# Shaping a nanobody against a Burkholderia BON domain protein

The starting design is a nanobody of 118 residues, and its target is a BON domain-containing protein from Burkholderia. At the outset, the nanobody has no reliably predicted way of sitting on the target. All structures here are computed, and effects on binding are judged from those models rather than measured.

Target sequence: MRRYQCFHRLVGAAVVMAALGVQMPSAHATSPAGSFHRVKLDPAARAANRRLAKAVSRALGHTPGIDATNVTVRARSGMVVLSGSVPDAAQIDRATAVARQVNGVTDVKNTLTVREAGQ

Starting design: QVQLVESGGGLVQAGGSLRLSCAASGSISSILLMGWYRQAPGKQRDFLAVILSRGSTNYADSVKGRFTISRDNAKNTAYLQMNSLKVEDTAVYYCAAQLRSDPGTQYWGQGTQVTVSS

The two are predicted to dock like this:
């Protein structure tokens, strides 16, 4: 079935057909075909979105000049949405700039608001 | 694993200028940001400036207009140009960096002493 181990175990003699001769089916010919029935996000895509959101959150929380305590990050296919609040308007711009630089982010939508802060 | 090496510290008179360099080496895929901090004796480590890989910068209010951060992406090096130095700028200056592949993890240099004499 999937055991062309005959080739590898029979390397001393047999079977083995040369690459120019009779070839076994290539991995390309037996690759999984895409399915027309898969029109929604699969689990790997959802996990990638969660990883991206977490990465952006960590970047914001460890960047000087950003108080990310009340910032929520969501990600979908490279689009990142920043929600919640920061102490001042300069931090809105800083948060956007940092988020844009994280690997995997293609765009940032900023919906942050400003708390009344002395900075 | 990333290593940061600061250089360019030393003794300088008040009103003078000094340029610090921070070179990153090791397993660097790409730098997300590089920044400068300082710590005077008995005080907490203070943020000074940060520069992102695309060149956007932020400064602490205490150094705006006097300090300029820049970077050379090809060398993975950040610079801090310090002008109009004051005695209160005396501190150990630290470089820090984060990688785009692992944001939130901060790598630190060992520091360089800057002493401003009156």
């Amino acid at each position: 079935m999937r055991r062309y181990q005959c080739f590898h175990r029979l390397v001393g003699a047999a079977v083995v057909m040369a690459a120019l001769g009779v070839q076994m089916p290539s991995a390309h010919a037996t690759s999984p075909a895409g399915s027309f029935h898969r029109v929604k996000l699969d689990p790997a895509a959802r996990a990638a979105n969660r990883r991206l959101a977490k990465a952006v959150s960590r970047a914001l929380g460890h960047t000087p000049g950003i108080d990310a305590t009340n910032v929520t990050v969501r990600a979908r296919s490279g689009m990142v949405v920043l929600s919640g609040s920061v102490p001042d308007a300069a931090q809105i711009d800083r948060a956007t700039a940092v988020a844009r630089q994280v690997n995997g982010v293609t765009d940032v939508k900023n919906t942050l608001t400003v708390r009344e802060a002395g900075q | 694993q990333v290593q940061l090496v600061e250089s360019g510290g030393g003794l300088v008179q008040a009103g003078g200028s000094l340029r610090l360099s921070c070179a990153a080496s090791g397993s660097i895929s790409s730098i997300l940001l590089m920044g400068w901090y300082r710590q005077a004796p008995g005080k907490q480590r203070d943020f000074l400036a940060v520069i992102l890989s695309r060149g956007s910068t932020n400064y602490a209010d205490s150094v705006k207009g006097r300090f300029t951060i820049s970077r050379d992406n090809a060398k993975n090096t950040a610079y801090l140009q310090m002008n109009s130095l004051k005695v209160e700028d005396t501190a150990v200056y630290y470089c820090a960096a984060q990688l785009r592949s692992d944001p939130g993890t901060q790598y630190w240099g060992q520091g360089t002493q800057v002493t401003v004499s009156s």

Residues are numbered sequentially along each chain, not by an antibody scheme. CDR1, CDR2 and CDR3 are the binder's variable loops. Each design is made from, and compared with, the best design so far.

## The CDR3 loop

Problem. Binder Gln106 has no defined contacts, since the placement is uncertain. Is changing Gln106 to Leu expected to keep, gain or lose binding?

Solution. It is likely to lose binding, and the change is dropped. The placement remains uncertain, so contacts offer no explanation.

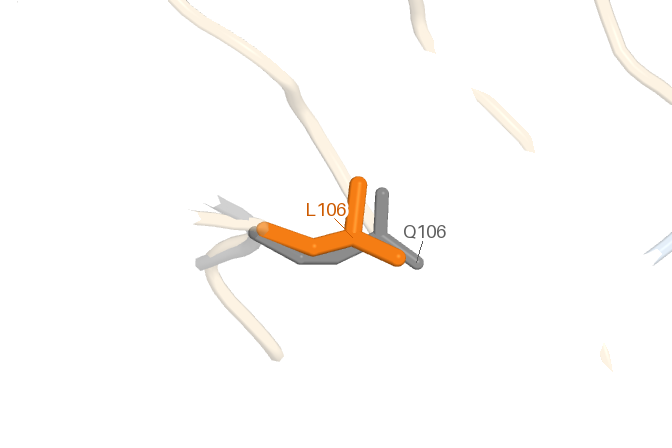
Gln106 to Leu, with the old binder laid onto the new pose and no target residue near enough to draw; close-ups show the old side chain gray, the new one orange and target residues blue. Throughout, dashed lines are the polar contacts of just the one model drawn; a bond that most other predictions lack is treated as absent in the text.

Problem. Binder Pro103 likewise has no known partner. What does Pro103 to Ala do to predicted binding?

Solution. It weakens predicted binding, so proline stays. Removing the ring may loosen the loop, but with no dependable pose this is only a guess.

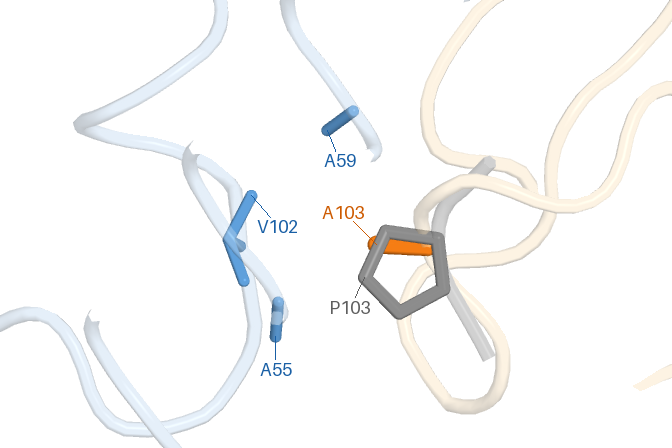
Pro103 to Ala, with target Ala55, Ala59 and Val102.

Problem. Binder Gly104 also lacks defined contacts. If the binder carried Gly104 to His, would its modelled binding get stronger?

Solution. No, it is predicted to weaken instead, and glycine is retained. The binder still finds no settled position, leaving the cause unclear.

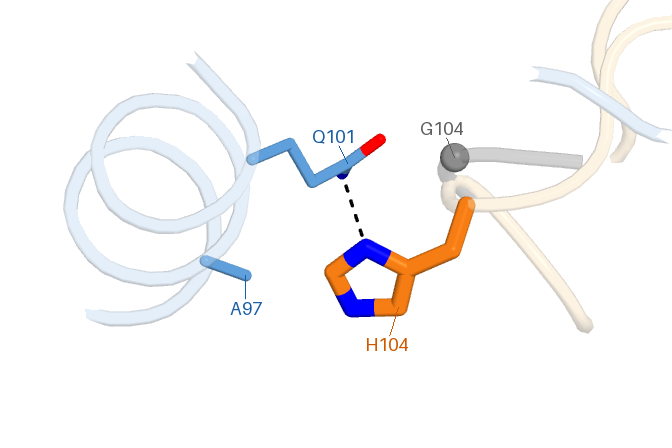
Gly104 to His, with the old binder laid onto the new pose, and target Ala97 and Gln101.

Problem. Binder Gln98 has no established contact either. Might the design with Gln98 to Val be expected to bind more poorly?

Solution. No, it is predicted to bind better, and it becomes the best design so far. A credible pose emerges, with binder Val98 against target His62, at the end of a helix. A compact, nonpolar side chain probably fits against that ring better than a long, flexible amide.

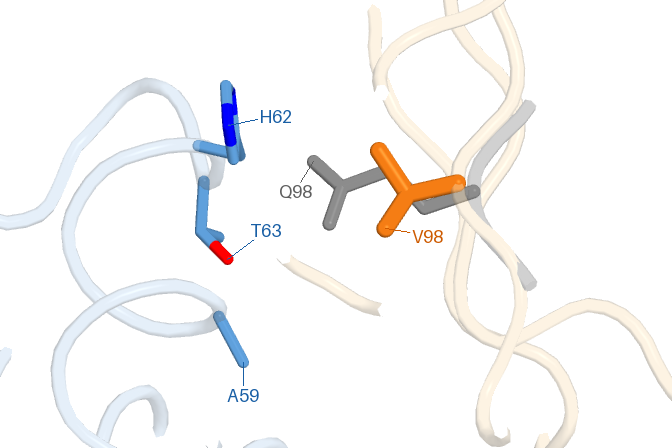
Gln98 to Val, with target Ala59, His62 and Thr63.

## Across the variable loops

Problem. Binder Ser56, in CDR2, makes no lasting contact with the target. Tell me if Ser56 to Asp compromises predicted binding.

Solution. It doesn't; predicted binding strengthens greatly, and the change is carried forward. Asp56 hydrogen-bonds to target Gln101, on another helix, while binder Arg100 comes to rest against target Asn103. Aspartate reaches farther than serine, and its carboxylate is a good acceptor for a glutamine amide, which likely explains the gain.

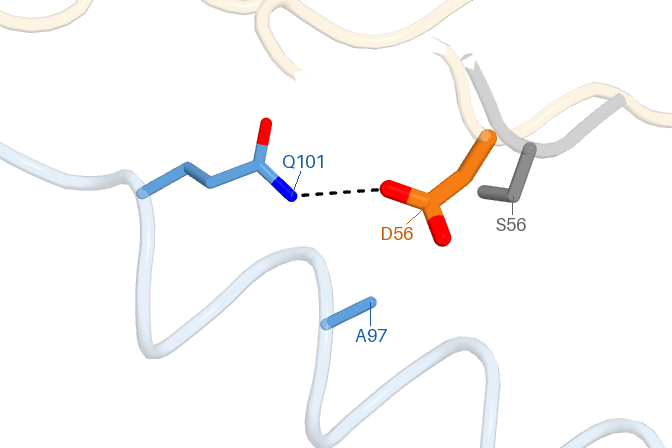
Ser56 to Asp, with target Ala97 and Gln101.

Problem. In the best design so far, binder Gln106 lies against target His62. In this setting, is Gln106 to Leu expected to keep, gain or lose binding?

Solution. It is likely to lose a great deal, so glutamine stays. Leucine still touches target His62, and binder Asn58 gains a hydrogen bond to the backbone of target Pro64, but binder Arg100 no longer rests on target Asn103. A polar residue may hold CDR3 in a more suitable arrangement.

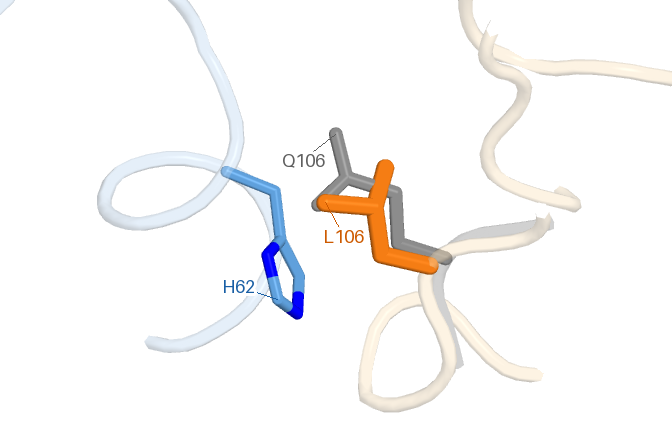
Gln106 to Leu, with target His62.

Problem. Binder Ile28, in CDR1, has no persistent target partner. What does Ile28 to Thr do to predicted binding?

Solution. It weakens predicted binding and is set aside. Thr28 has no steady partner either. The backbone of binder Pro103 gains a hydrogen bond to target His62, but binder Leu52 leaves target Ala97 and Gln101, and binder Ser53 loses its backbone bond to that glutamine. Isoleucine may support the neighbouring loops from outside the interface.

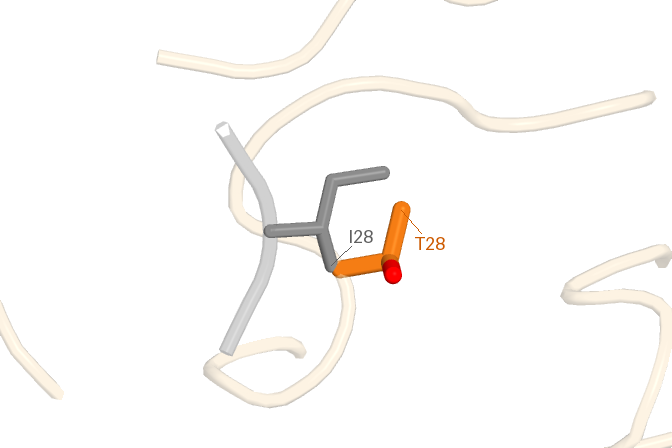
Ile28 to Thr, with the old binder laid onto the new pose and no target residue near enough to draw.

Problem. The backbone of binder Gly104, in CDR3, hydrogen-bonds to target His62. If the binder carried Gly104 to Ser, would its modelled binding get stronger?

Solution. No, modelled binding stays about the same, and glycine is kept. Ser104 makes the same backbone bond, which suggests that a small side chain is tolerated here but adds nothing.

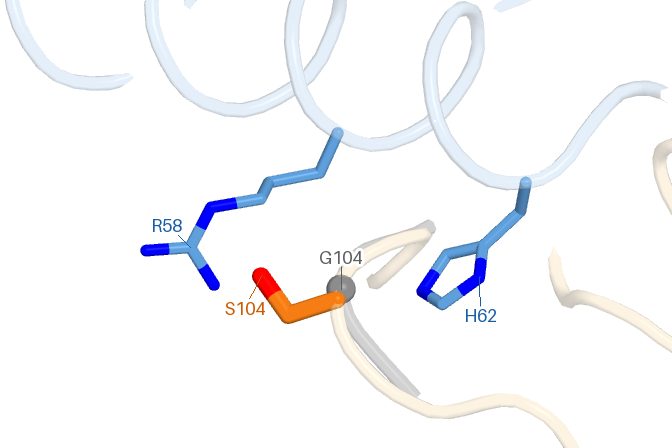
Gly104 to Ser, with target Arg58 and His62.

Problem. Binder Asp56 hydrogen-bonds to target Gln101. Might the design with Asp56 to Gly be expected to bind more poorly?

Solution. Yes, much poorer binding is expected, so aspartate remains. Glycine makes no steady contact, binder Leu52 parts from target Gln101, and binder Arg100 parts from target Asn103. Since neither serine nor glycine engages the target here, the aspartate's bond appears to anchor the surrounding interface.

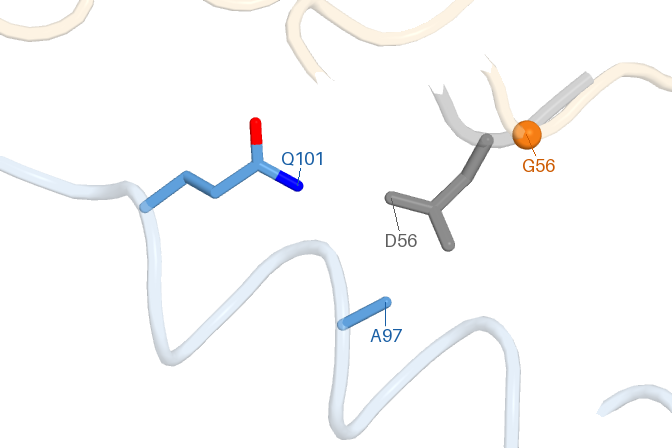
Asp56 to Gly, with target Ala97 and Gln101.

Problem. Binder Leu52, in CDR2, nestles against Ala97, Val98 and Gln101 on a target helix. Tell me if Leu52 to Gln compromises predicted binding.

Solution. Yes, predicted binding is badly compromised, and leucine stays. The binder shifts, Gln52 retains only the contact with target Val98, and binder Asp56 loses its bond to target Gln101. Alanine and valine side chains offer an amide no hydrogen-bond partners, so this patch probably needs a hydrophobic residue.

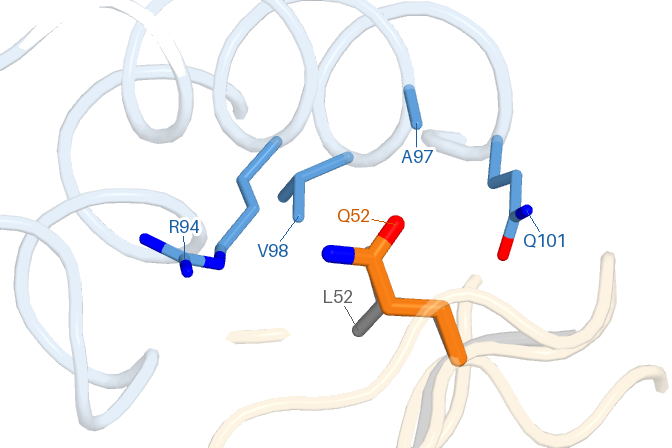
Leu52 to Gln, with the old binder laid onto the new pose, and target Arg94, Ala97, Val98 and Gln101.

Problem. Binder Val98, in CDR3, sits against target His62. Is Val98 to Tyr expected to keep, gain or lose binding?

Solution. It is likely to lose binding heavily, so valine is retained. The binder no longer has a reliable placement. Tyrosine can stack with histidine in principle, but both it and the original glutamine are longer than valine, suggesting that room here is limited.

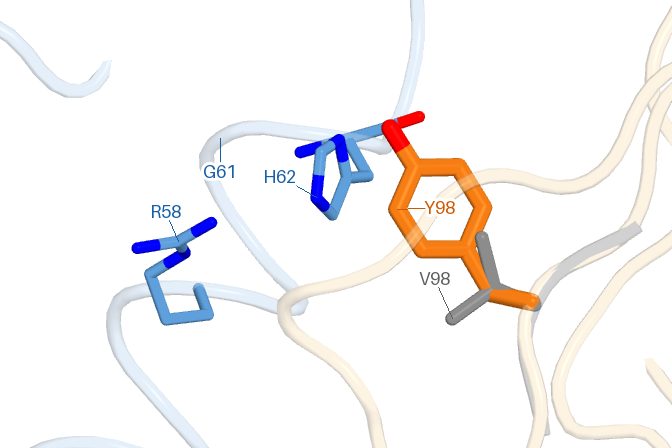
Val98 to Tyr, with the variant laid onto the earlier design's pose, and target Arg58, Gly61 and His62.

## The tip of CDR2

Problem. Binder Arg54 leans on target Gln101 and hydrogen-bonds to it through its own backbone. What does Arg54 to Ser do to predicted binding?

Solution. It weakens predicted binding and is not kept. Ser54 merely grazes target Ala97. Binder Leu52 leaves target Ala97 and Gln101, and binder Ser53 loses its backbone bond to the latter. Binder Asp56 gains a salt bridge with target Arg94, and binder Leu32 and Pro103 reach target Val98 and Val102 respectively, but these do not compensate. Arginine's long side chain likely helps hold CDR2 around target Gln101.

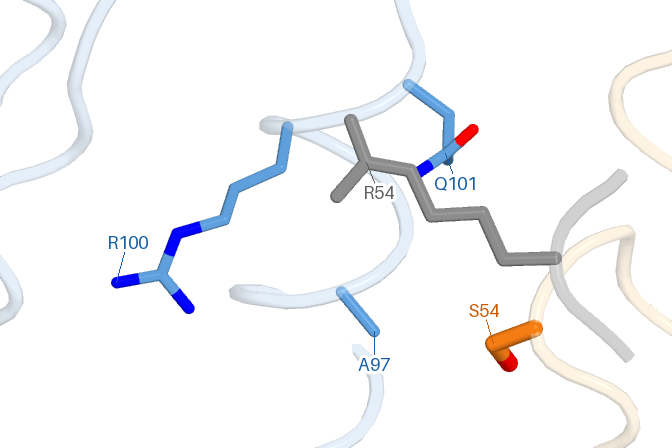
Arg54 to Ser, with target Ala97, Arg100 and Gln101.

Problem. Binder Ser53 hydrogen-bonds to target Gln101 through both backbone and side chain. If the binder carried Ser53 to Arg, would its modelled binding get stronger?

Solution. Yes, it is predicted to get stronger, making this the best design so far. Arg53 keeps only the backbone bond. Binder Gln106 gains a hydrogen bond to target His62, while binder Arg100 gives up its packing against target Gln101 and a hydrogen bond to target Asn103. The serine hydroxyl seems dispensable, but these exchanges do not clearly explain the improvement.

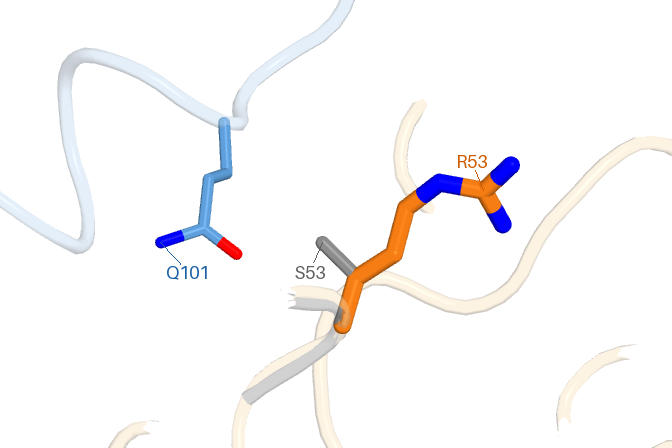
Ser53 to Arg, with target Gln101.

## The middle of CDR3

Problem. Binder Ser101 just brushes target Asn103, and binder Pro103 rests on target Ala55 and Ala59. Might a design combining Ser101 to Thr and Pro103 to Thr be expected to bind more poorly?

Solution. No, it is predicted to bind better, and both changes are carried forward. Binder Thr101 packs against target Asn103. Binder Thr103 fits against target Arg58, Ala59 and Val102, hydrogen-bonds to the backbone of target Ala55, and uses its own backbone to bond to target His62. Binder Gly104 and Gln106 lose their hydrogen bonds to that histidine. Threonine's methyl and hydroxyl plausibly suit this partly polar surface, though neither change can be credited alone.

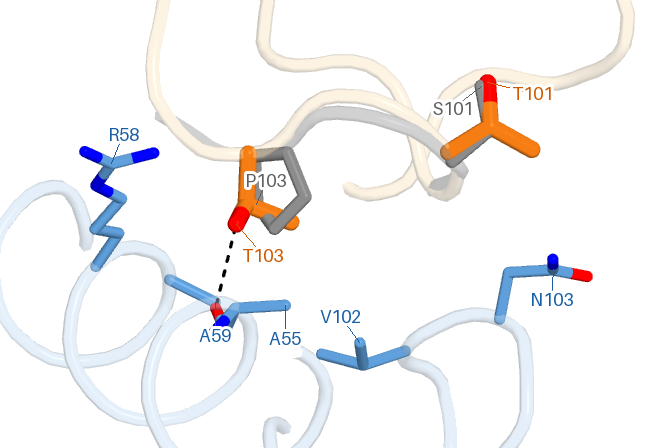
Ser101 to Thr and Pro103 to Thr, with target Ala55, Arg58, Ala59, Val102 and Asn103.

Problem. Binder Thr105 only skims target His62. Tell me if Thr105 to Gln compromises predicted binding.

Solution. No, predicted binding is about the same, and threonine stays. Glutamine's contact with the histidine is equally marginal, so this side chain probably contributes little.

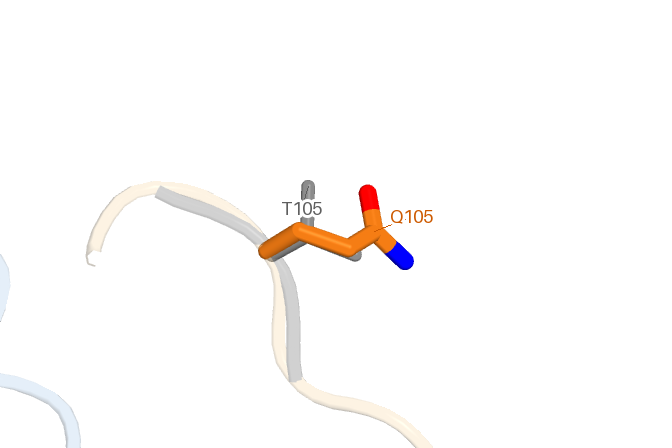
Thr105 to Gln, with no target residue near enough to draw.

Problem. Binder Arg100 hydrogen-bonds to the backbone of target Gln101, lies against target Asn103 and pairs with that asparagine backbone to backbone. Is Arg100 to Met expected to keep, gain or lose binding?

Solution. It is likely to lose much of its binding, so arginine remains. Methionine still touches target Asn103, but the hydrogen bonds vanish. Binder Leu32, Leu33 and Tyr37 gain contacts with target Val102, Val98 and Pro64 respectively, while binder Val50, Thr101 and Thr103 lose theirs with target Pro64, Asn103 and Val102. Methionine lacks arginine's side-chain donors, which probably fasten CDR3 to the exposed backbone at the helix end.

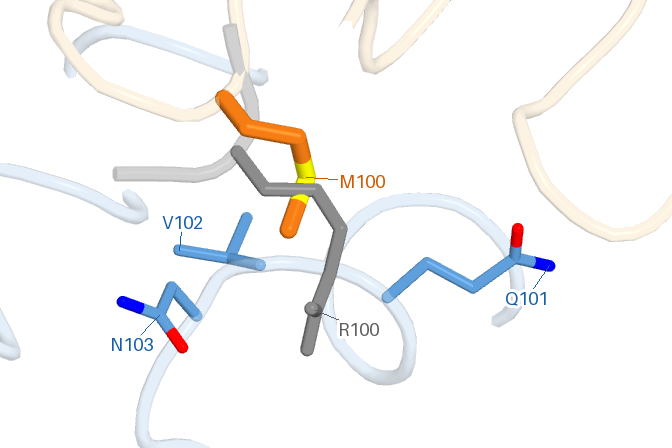
Arg100 to Met, with target Gln101, Val102 and Asn103.

## The whole interface

The best design overall carries Ser53 to Arg, Ser56 to Asp, Gln98 to Val, Ser101 to Thr and Pro103 to Thr. It is predicted to bind far better than the starting design, with a confidently modelled interface spanning two target helices and the loops that follow them.

Final design: QVQLVESGGGLVQAGGSLRLSCAASGSISSILLMGWYRQAPGKQRDFLAVILRRGDTNYADSVKGRFTISRDNAKNTAYLQMNSLKVEDTAVYYCAAVLRTDTGTQYWGQGTQVTVSS

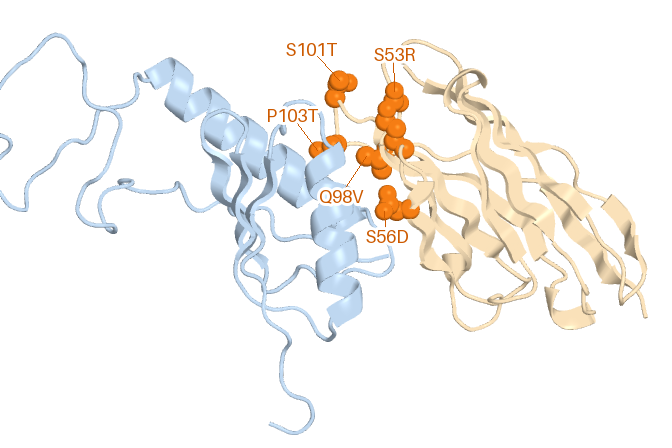
The whole final complex, with the target pale blue, the binder pale orange and side chains that differ from the start as orange spheres.

Around target Gln101, the predictions favor a cluster of hydrogen bonds, supplied by an acceptor such as binder Asp56 and the backbones of binder Arg53 and Arg54, with a long side chain at 54. Next door, target Ala97 and Val98 call for a hydrophobic partner such as binder Leu52. Binder Arg100 supplies the donor preferred where that helix ends.

At the other helix, the models favor compact, nonpolar Val98 on the binder against target His62. Threonines at binder positions 101 and 103, tested only together, suit target Asn103 and the surface around target Ala55, Ala59 and Val102. Binder Leu33, Phe47 and Val50 cover target Thr63 and Pro64, and binder Asn58 bonds to target Arg94, though these positions are untested.

The predictions argue against bulk at binder position 98, an amide at 52, very small residues at 54 or 56, and nonpolar replacements for Arg100 or Gln106. They also favor keeping binder Ile28, even though it makes no steady contact with the target.